Interviewer: The site includes the target's very last residue, a leucine at the tip of a short tail. The target is acyl carrier protein from Rhodospirillales, and the binder is a nanobody, numbered sequentially rather than by an antibody convention.

The target sequence is MLPLQDIRTGVVTALARTTDAPETGVNLSGTLDQLGVDSLAFLRLKLILEKTFGVGLPDDFGDRLATGNDVVACVADALKSPVL

The starting nanobody is QVQLQESGGGLVQAGGSLRLSCAASGTTSGIVATGWYRQAPGKERELVAGINYLGDTKYADSVKSRFTISRDNAKNTVYLQMNSLKPEDTAVYYCAAHSFLDGGTTYWGQGTQVTVSS

Co-folded model of the target and the binder:
Amino acid sequence: MLPLQDIRTGVVTALARTTDAPETGVNLSGTLDQLGVDSLAFLRLKLILEKTFGVGLPDDFGDRLATGNDVVACVADALKSPVL
Amino acid sequence: QVQLQESGGGLVQAGGSLRLSCAASGTTSGIVATGWYRQAPGKERELVAGINYLGDTKYADSVKSRFTISRDNAKNTVYLQMNSLKPEDTAVYYCAAHSFLDGGTTYWGQGTQVTVSS
């Protein structure tokens, strides 16, 4: 069973890769702007998350995301229908 | 870090049933989904069925209602129950597991042959 903390860890790694930042500096309570995710970086984040978790993220992936924790929730929901 | 071993393939007449098994060993804690792919001669490998860590399932349209994927967590084993088999189901069936570790890695078994005769 994959606990929520493991999903959070994977999202931290994806955010760090997207922004070329150390994982220790990623605060999931921060807004995407505070995490360094601008409009261009957001597309990269979607692709990295899809590869990392083996999921397809919805076309409206970014529409309601405010914080890193919102990304975690979106990934957790996407894991209900893995694409492998 | 993860090894997958398929079993249960073989020869069966059309209309028959088979149950495939995929036993996982090694570092299984990062696995988010496990599934079955198949590849027929001259065709590309295609997803047949998948099951995520919560037990949610997904099926290819061509096998929906005939195939059932399930998991026994105590045995680290995923099953594919194949009912109402057709000659078109003839293929090598591969078990695959996706781990979120190391930026996402998919592990594959060696495959098991399923042959459905008329």
């Amino acid at each position: 069973m994959l606990p929520l903390q493991d999903i959070r860890t994977g999202v931290v790694t994806a955010l760090a890769r997207t922004t070329d930042a150390p994982e220790t500096g990623v605060n999931l309570s921060g807004t995407l702007d505070q995490l360094g995710v601008d409009s261009l970086a957001f597309l990269r984040l979607k692709l990295i998350l899809e590869k990392t978790f083996g999921v397809g993220l919805p076309d409206d992936f970014g529409d309601r995301l405010a914080t890193g924790n919102d990304v975690v929730a979106c990934v957790a929901d996407a894991l209900k229908s893995p694409v492998l | 870090q993860v090894q997958l071993q398929e079993s249960g393939g073989g020869l069966v007449q059309a209309g028959g049933s088979l149950r495939l098994s995929c036993a996982a060993s090694g570092t299984t804690s990062g696995i988010v989904a496990t599934g079955w792919y198949r590849q027929a001669p001259g065709k590309e490998r295609e997803l047949v069925a998948g099951i995520n860590y919560l037990g949610d399932t997904k099926y290819a349209d061509s096998v929906k209602s005939r195939f059932t994927i399930s998991r026994d967590n105590a045995k680290n084993t995923v099953y594919l129950q194949m009912n109402s088999l057709k000659p078109e189901d003839t293929a090598v069936y591969y078990c695959a597991a996706h781990s979120f570790l190391d930026g996402g890695t998919t592990y594959w078994g060696q495959g098991t042959q399923v042959t459905v005769s008329s």

How do they meet?

Designer: Every structure and every change in binding here is a prediction, not a measurement. That leucine, Leu84, lies against the binder's Ala33 and Tyr37, and Tyr37 hydrogen-bonds to its backbone. In CDR2, Asn52 bonds to the target backbone at Leu79 and Lys80. In CDR3, His98 bonds to the backbone of target Lys51, Thr52 and Gly54, while Phe100 rests nearby.

Interviewer: Each trial modifies the parent sequence, the best design so far. What does L54F do in CDR2?

Designer: It is predicted to be strongly deleterious. Leu54 only grazes target Lys80, yet with phenylalanine the nanobody cannot be placed reliably. So slight a contact doesn't explain the loss.

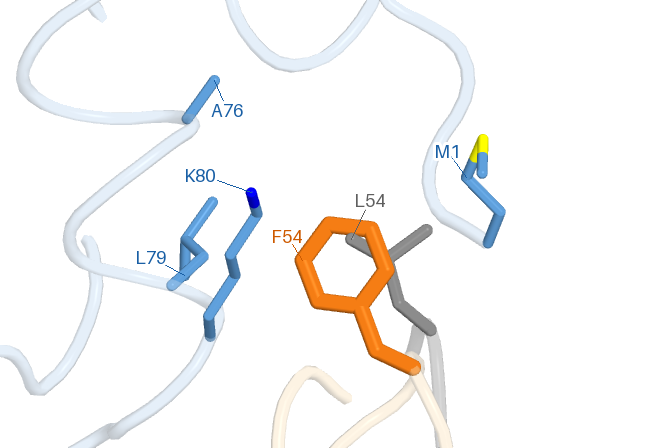
L54F near target Met1, Ala76, Leu79 and Lys80, with the old side chain gray, the new one orange and target residues blue. In every panel, a dashed line is a polar contact in that particular model; the text goes by what most predictions agree on, which may be fewer bonds.

Interviewer: What about D56H in CDR2 with S99L in CDR3?

Designer: The pair ranks far lower. Asp56 brushes target Lys80, and Ser99 brushes target Thr52. Both replacements add bulk, but the variant's position is uncertain and neither can be blamed individually.

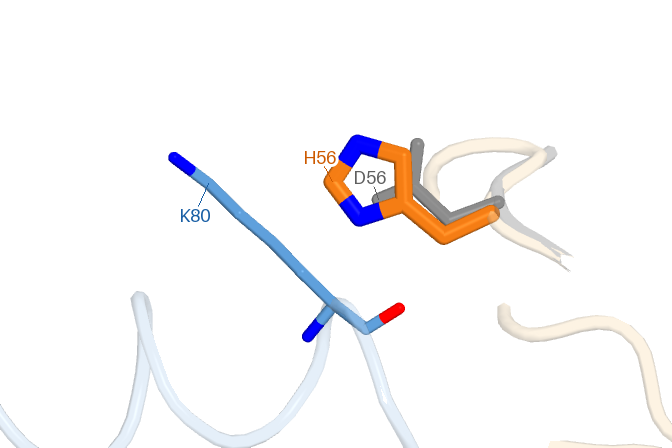
D56H beside target Lys80, overlaid on the parent's pose.

Interviewer: And T34L in CDR1, with F100Y and G104S in CDR3?

Designer: Predicted affinity falls sharply, leaving no dependable complex. Thr34 hardly reaches target Leu84, but Phe100 lies against target Leu2, Asp6, Gly10, Thr52 and Phe53, and the Gly104 backbone bonds to target Lys51. An added hydroxyl may suit that patch poorly, or serine may distort the loop.

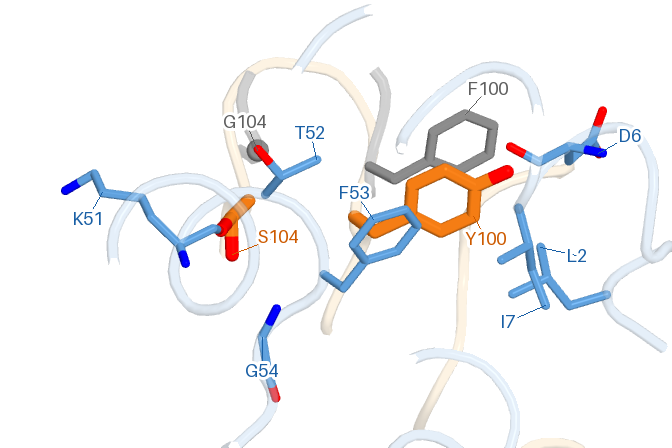
F100Y and G104S among target Leu2, Asp6, Lys51, Thr52 and Phe53.

Interviewer: Suppose those CDR3 replacements are F100L and G104Y instead.

Designer: That scores far below the parent sequence, with no trustworthy placement. Leucine keeps position 100 hydrophobic but changes its shape. Glycine allows backbone angles that tyrosine disfavors, so the bond to target Lys51 may suffer, though the effects aren't separated.

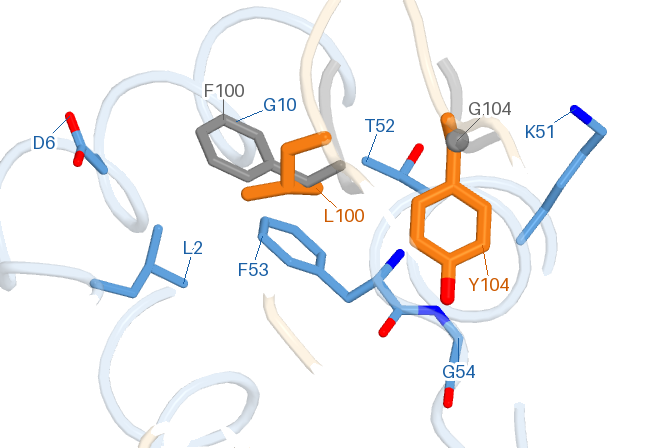
F100L and G104Y on the parent's pose, near target Leu2, Asp6, Lys51 and Phe53.

Interviewer: How does Y53F fare in CDR2?

Designer: It ranks lower. Tyr53 leans on target Leu2 and Leu79, and without its hydroxyl the arrangement becomes uncertain. A polar group on this ring may be useful, although the tyrosine shows no hydrogen bond to the target.

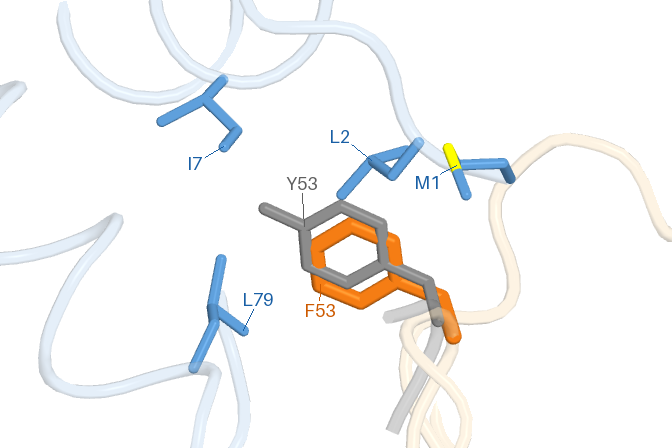
Y53F with target Met1, Leu2, Ile7 and Leu79.

Interviewer: And K58E, further along CDR2?

Designer: Predicted affinity falls. Lys58 merely skims target Pro82, and the glutamate variant has no settled placement. Reversing the charge may matter, but no lost salt bridge accounts for it.

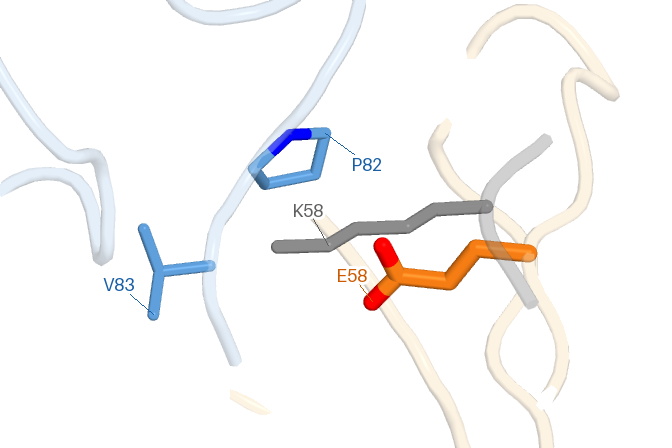
K58E next to target Pro82 and Val83.

Interviewer: What happens with G50V and D56L, both in CDR2?

Designer: Together they are predicted to be strongly beneficial, and both enter the parent sequence. Gly50 has no consistent contact, whereas Val50 sits against target Pro82 and Leu84. Leu56 rests on target Lys80 and Pro82, where aspartate only brushed the lysine. Covering the tail's nonpolar side chains probably helps, though each replacement's share is unknown.

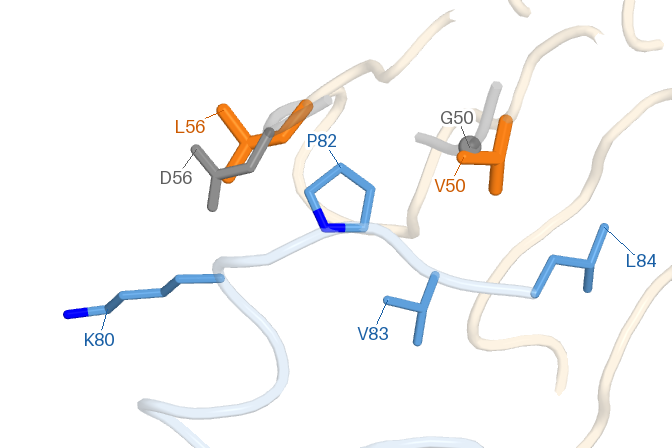
G50V and D56L along target Lys80, Pro82, Val83 and Leu84.

Interviewer: What about G35A in CDR1, with A97S and G103D in CDR3?

Designer: The combination ranks far lower. Positions 35 and 97 lose their faint contact with target Leu84. Asp103 keeps glycine's backbone bond to target Lys51 and adds packing and a salt bridge with target Arg17. The contacts don't explain the drop, and a new salt bridge evidently guarantees nothing.

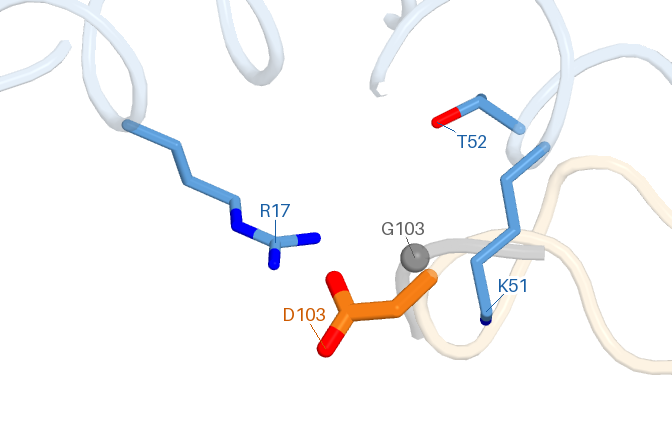
G103D with target Arg17, Lys51 and Thr52.

Interviewer: And S29G in CDR1, alongside G103S and G104S?

Designer: That is predicted to be strongly deleterious, with no reliable arrangement. Ser29 is only at the fringe of target Met1 and Asp6, while both glycines bond through their backbones to target Lys51. Serines might disfavor the loop shape those bonds require.

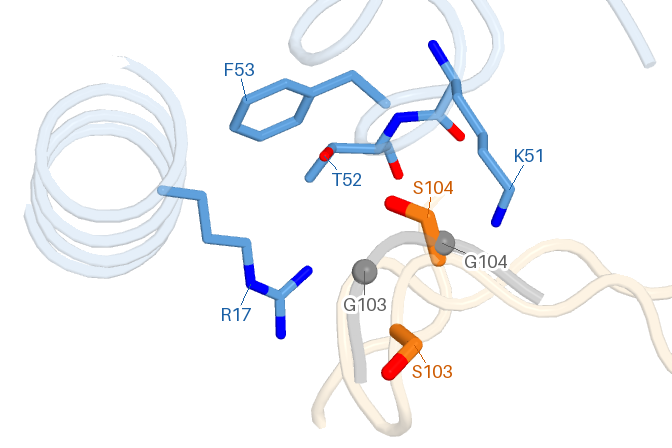
G103S and G104S on the parent's pose, near target Arg17, Lys51, Thr52 and Phe53.

Interviewer: What does N52H do by itself?

Designer: Predicted affinity falls steeply. Asn52 bonds to the backbone of target Leu79 and lies against target Pro82; with histidine, the complex is poorly defined. A ring probably cannot reproduce the small amide's bonding geometry.

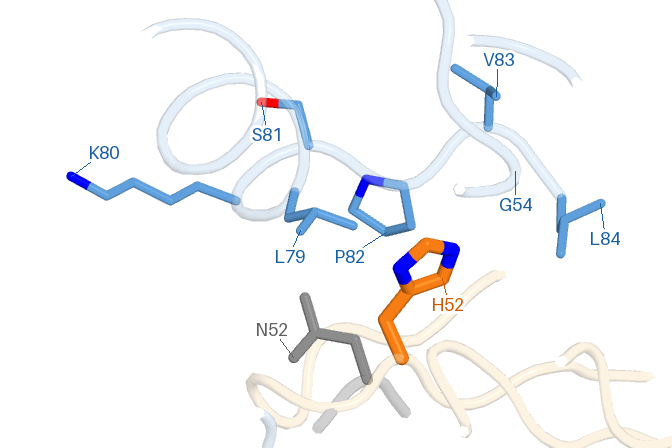
N52H beside the target stretch from Leu79 to Leu84.

Interviewer: How about L54W with D102Y in CDR3?

Designer: It scores far below the parent sequence, where Leu54 now rests on target Lys80 and Asp102 just reaches target Arg17. The variant can't be placed with confidence. Like L54F, it suggests that aromatic bulk suits position 54 poorly, though D102Y may contribute.

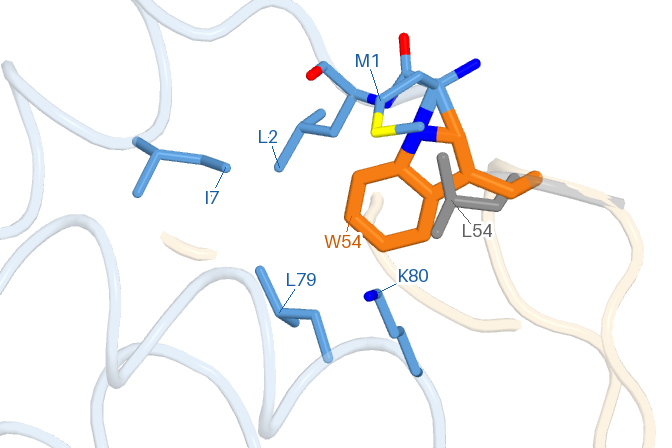
L54W near target Met1, Leu2, Leu79 and Lys80.

Interviewer: And A33V in CDR1 with V50F?

Designer: The pair ranks far lower and lacks a dependable placement. Ala33 now only grazes target Val83 and Leu84, while Val50 already meets target Pro82 and Leu84. Enlarging both may leave the tail too little room.

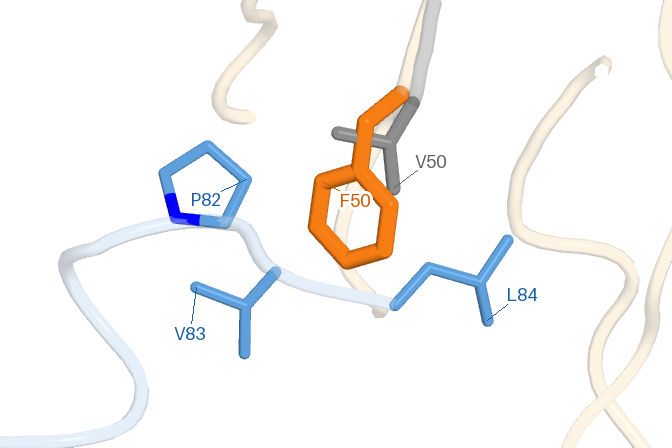
V50F on the parent's pose, with target Pro82, Val83 and Leu84.

Interviewer: What of I31F, Y53H and F100M, one in each CDR?

Designer: Predicted affinity rises, and all three are carried forward. His53 gives up tyrosine's contact with target Leu79, but lies on target Met1 and Leu2 and bonds to the Leu2 backbone, consistent with a polar ring being useful. Flexible Met100 keeps phenylalanine's partners except target Gly10. Phe31 brushes target Leu2 where isoleucine had no steady contact, while binder Val32 loses its packing on that leucine. The new hydrogen bond is a plausible cause, but no replacement is isolated.

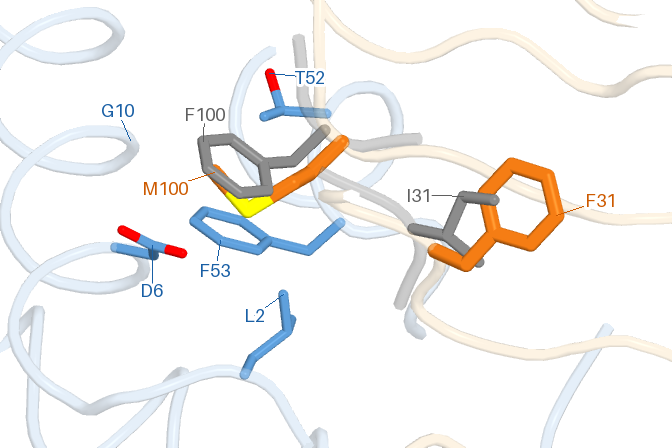
F100M and I31F with target Leu2, Asp6, Gly10, Thr52 and Phe53.

Interviewer: What does A33M do alone?

Designer: It is predicted to be strongly deleterious. Methionine presses against target Pro82 and Leu84, where alanine scarcely reached the tail. Added contact doesn't explain a loss, but the longer chain may crowd binder Val50, which meets the same residues.

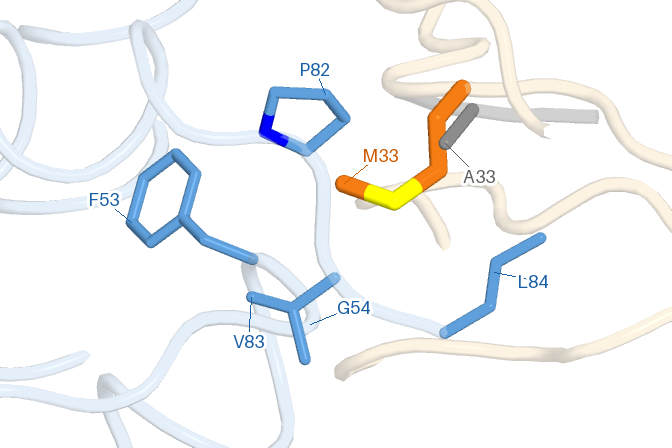
A33M among target Phe53, Gly54, Pro82, Val83 and Leu84.

Interviewer: And V32L, V50I and N52M together?

Designer: They score far below the parent sequence, with no clear bound arrangement. Val32 sits on target Leu79 and Val50 on target Pro82 and Leu84, so larger residues may not fit. Methionine also lacks the amide that Asn52 offers the target's Leu79 backbone. Any of these could contribute.

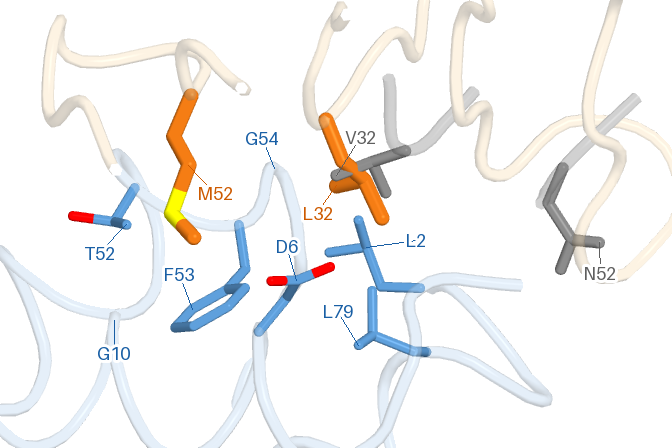
V32L and N52M with target Leu2, Phe53, Gly54 and Leu79.

Interviewer: How do N52Q, L56Y and G104D fare?

Designer: Predicted affinity falls a long way, and the placement is uncertain. Glutamine lengthens the side chain that reaches the target's Leu79 backbone, tyrosine adds bulk by target Lys80 and Pro82, and aspartate replaces a glycine bonded to target Lys51. Their effects can't be told apart.

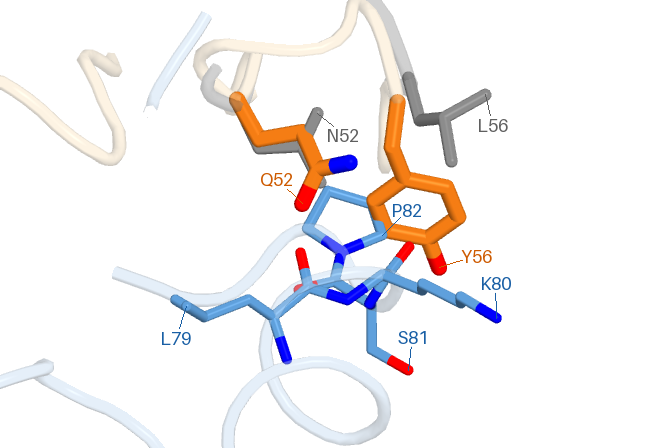
N52Q and L56Y on the parent's pose, beside target Leu79, Lys80, Ser81 and Pro82.

Interviewer: What about L56N?

Designer: It ranks higher and is kept. Leu56 rests on target Lys80 and Pro82; Asn56 retains the proline contact and hydrogen-bonds to the Lys80 backbone. Binder Asn52 regains its own bond to that backbone, although framework Leu47 loses contact with target Leu84. A neutral amide, able to both donate and accept hydrogen bonds, seems to suit this exposed main chain.

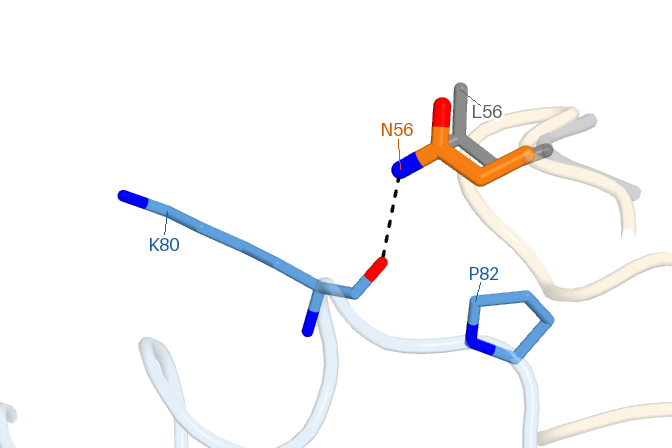
L56N beside target Lys80 and Pro82.

Interviewer: Which design is best overall?

Designer: That one, carrying I31F, G50V, Y53H, D56N and F100M relative to the start. It ranks far higher than the starting nanobody, and its interface is predicted with confidence.

Its sequence is QVQLQESGGGLVQAGGSLRLSCAASGTTSGFVATGWYRQAPGKERELVAVINHLGNTKYADSVKSRFTISRDNAKNTVYLQMNSLKPEDTAVYYCAAHSMLDGGTTYWGQGTQVTVSS

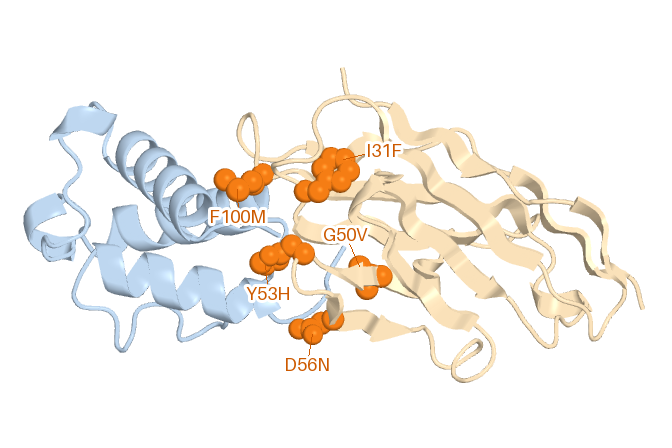
The whole final complex, with the target pale blue, the binder pale orange and side chains that differ from the start as orange spheres.

Interviewer: So what does this target want from a binder?

Designer: The predictions favor hydrogen bonds to its backbone, surrounded by closely fitted packing. At the target's tail, that means binder Tyr37 on Leu84, a compact valine at 50 against Pro82 and Leu84, and small amides at 52 and 56 along the Leu79 to Lys80 backbone. At the target's N-terminus, they favor a polar ring at binder position 53, with leucine at 54. Around target Lys51 to Gly54, they retain binder His98, a hydrophobic residue such as methionine at 100, and glycines at 103 and 104, although those glycines are only ever replaced alongside other residues.

They disfavor extra bulk at binder position 33, aromatics at 54, glutamate at 58 and the tested replacements of Asn52. An added contact appears to help only when the side chain making it also fits.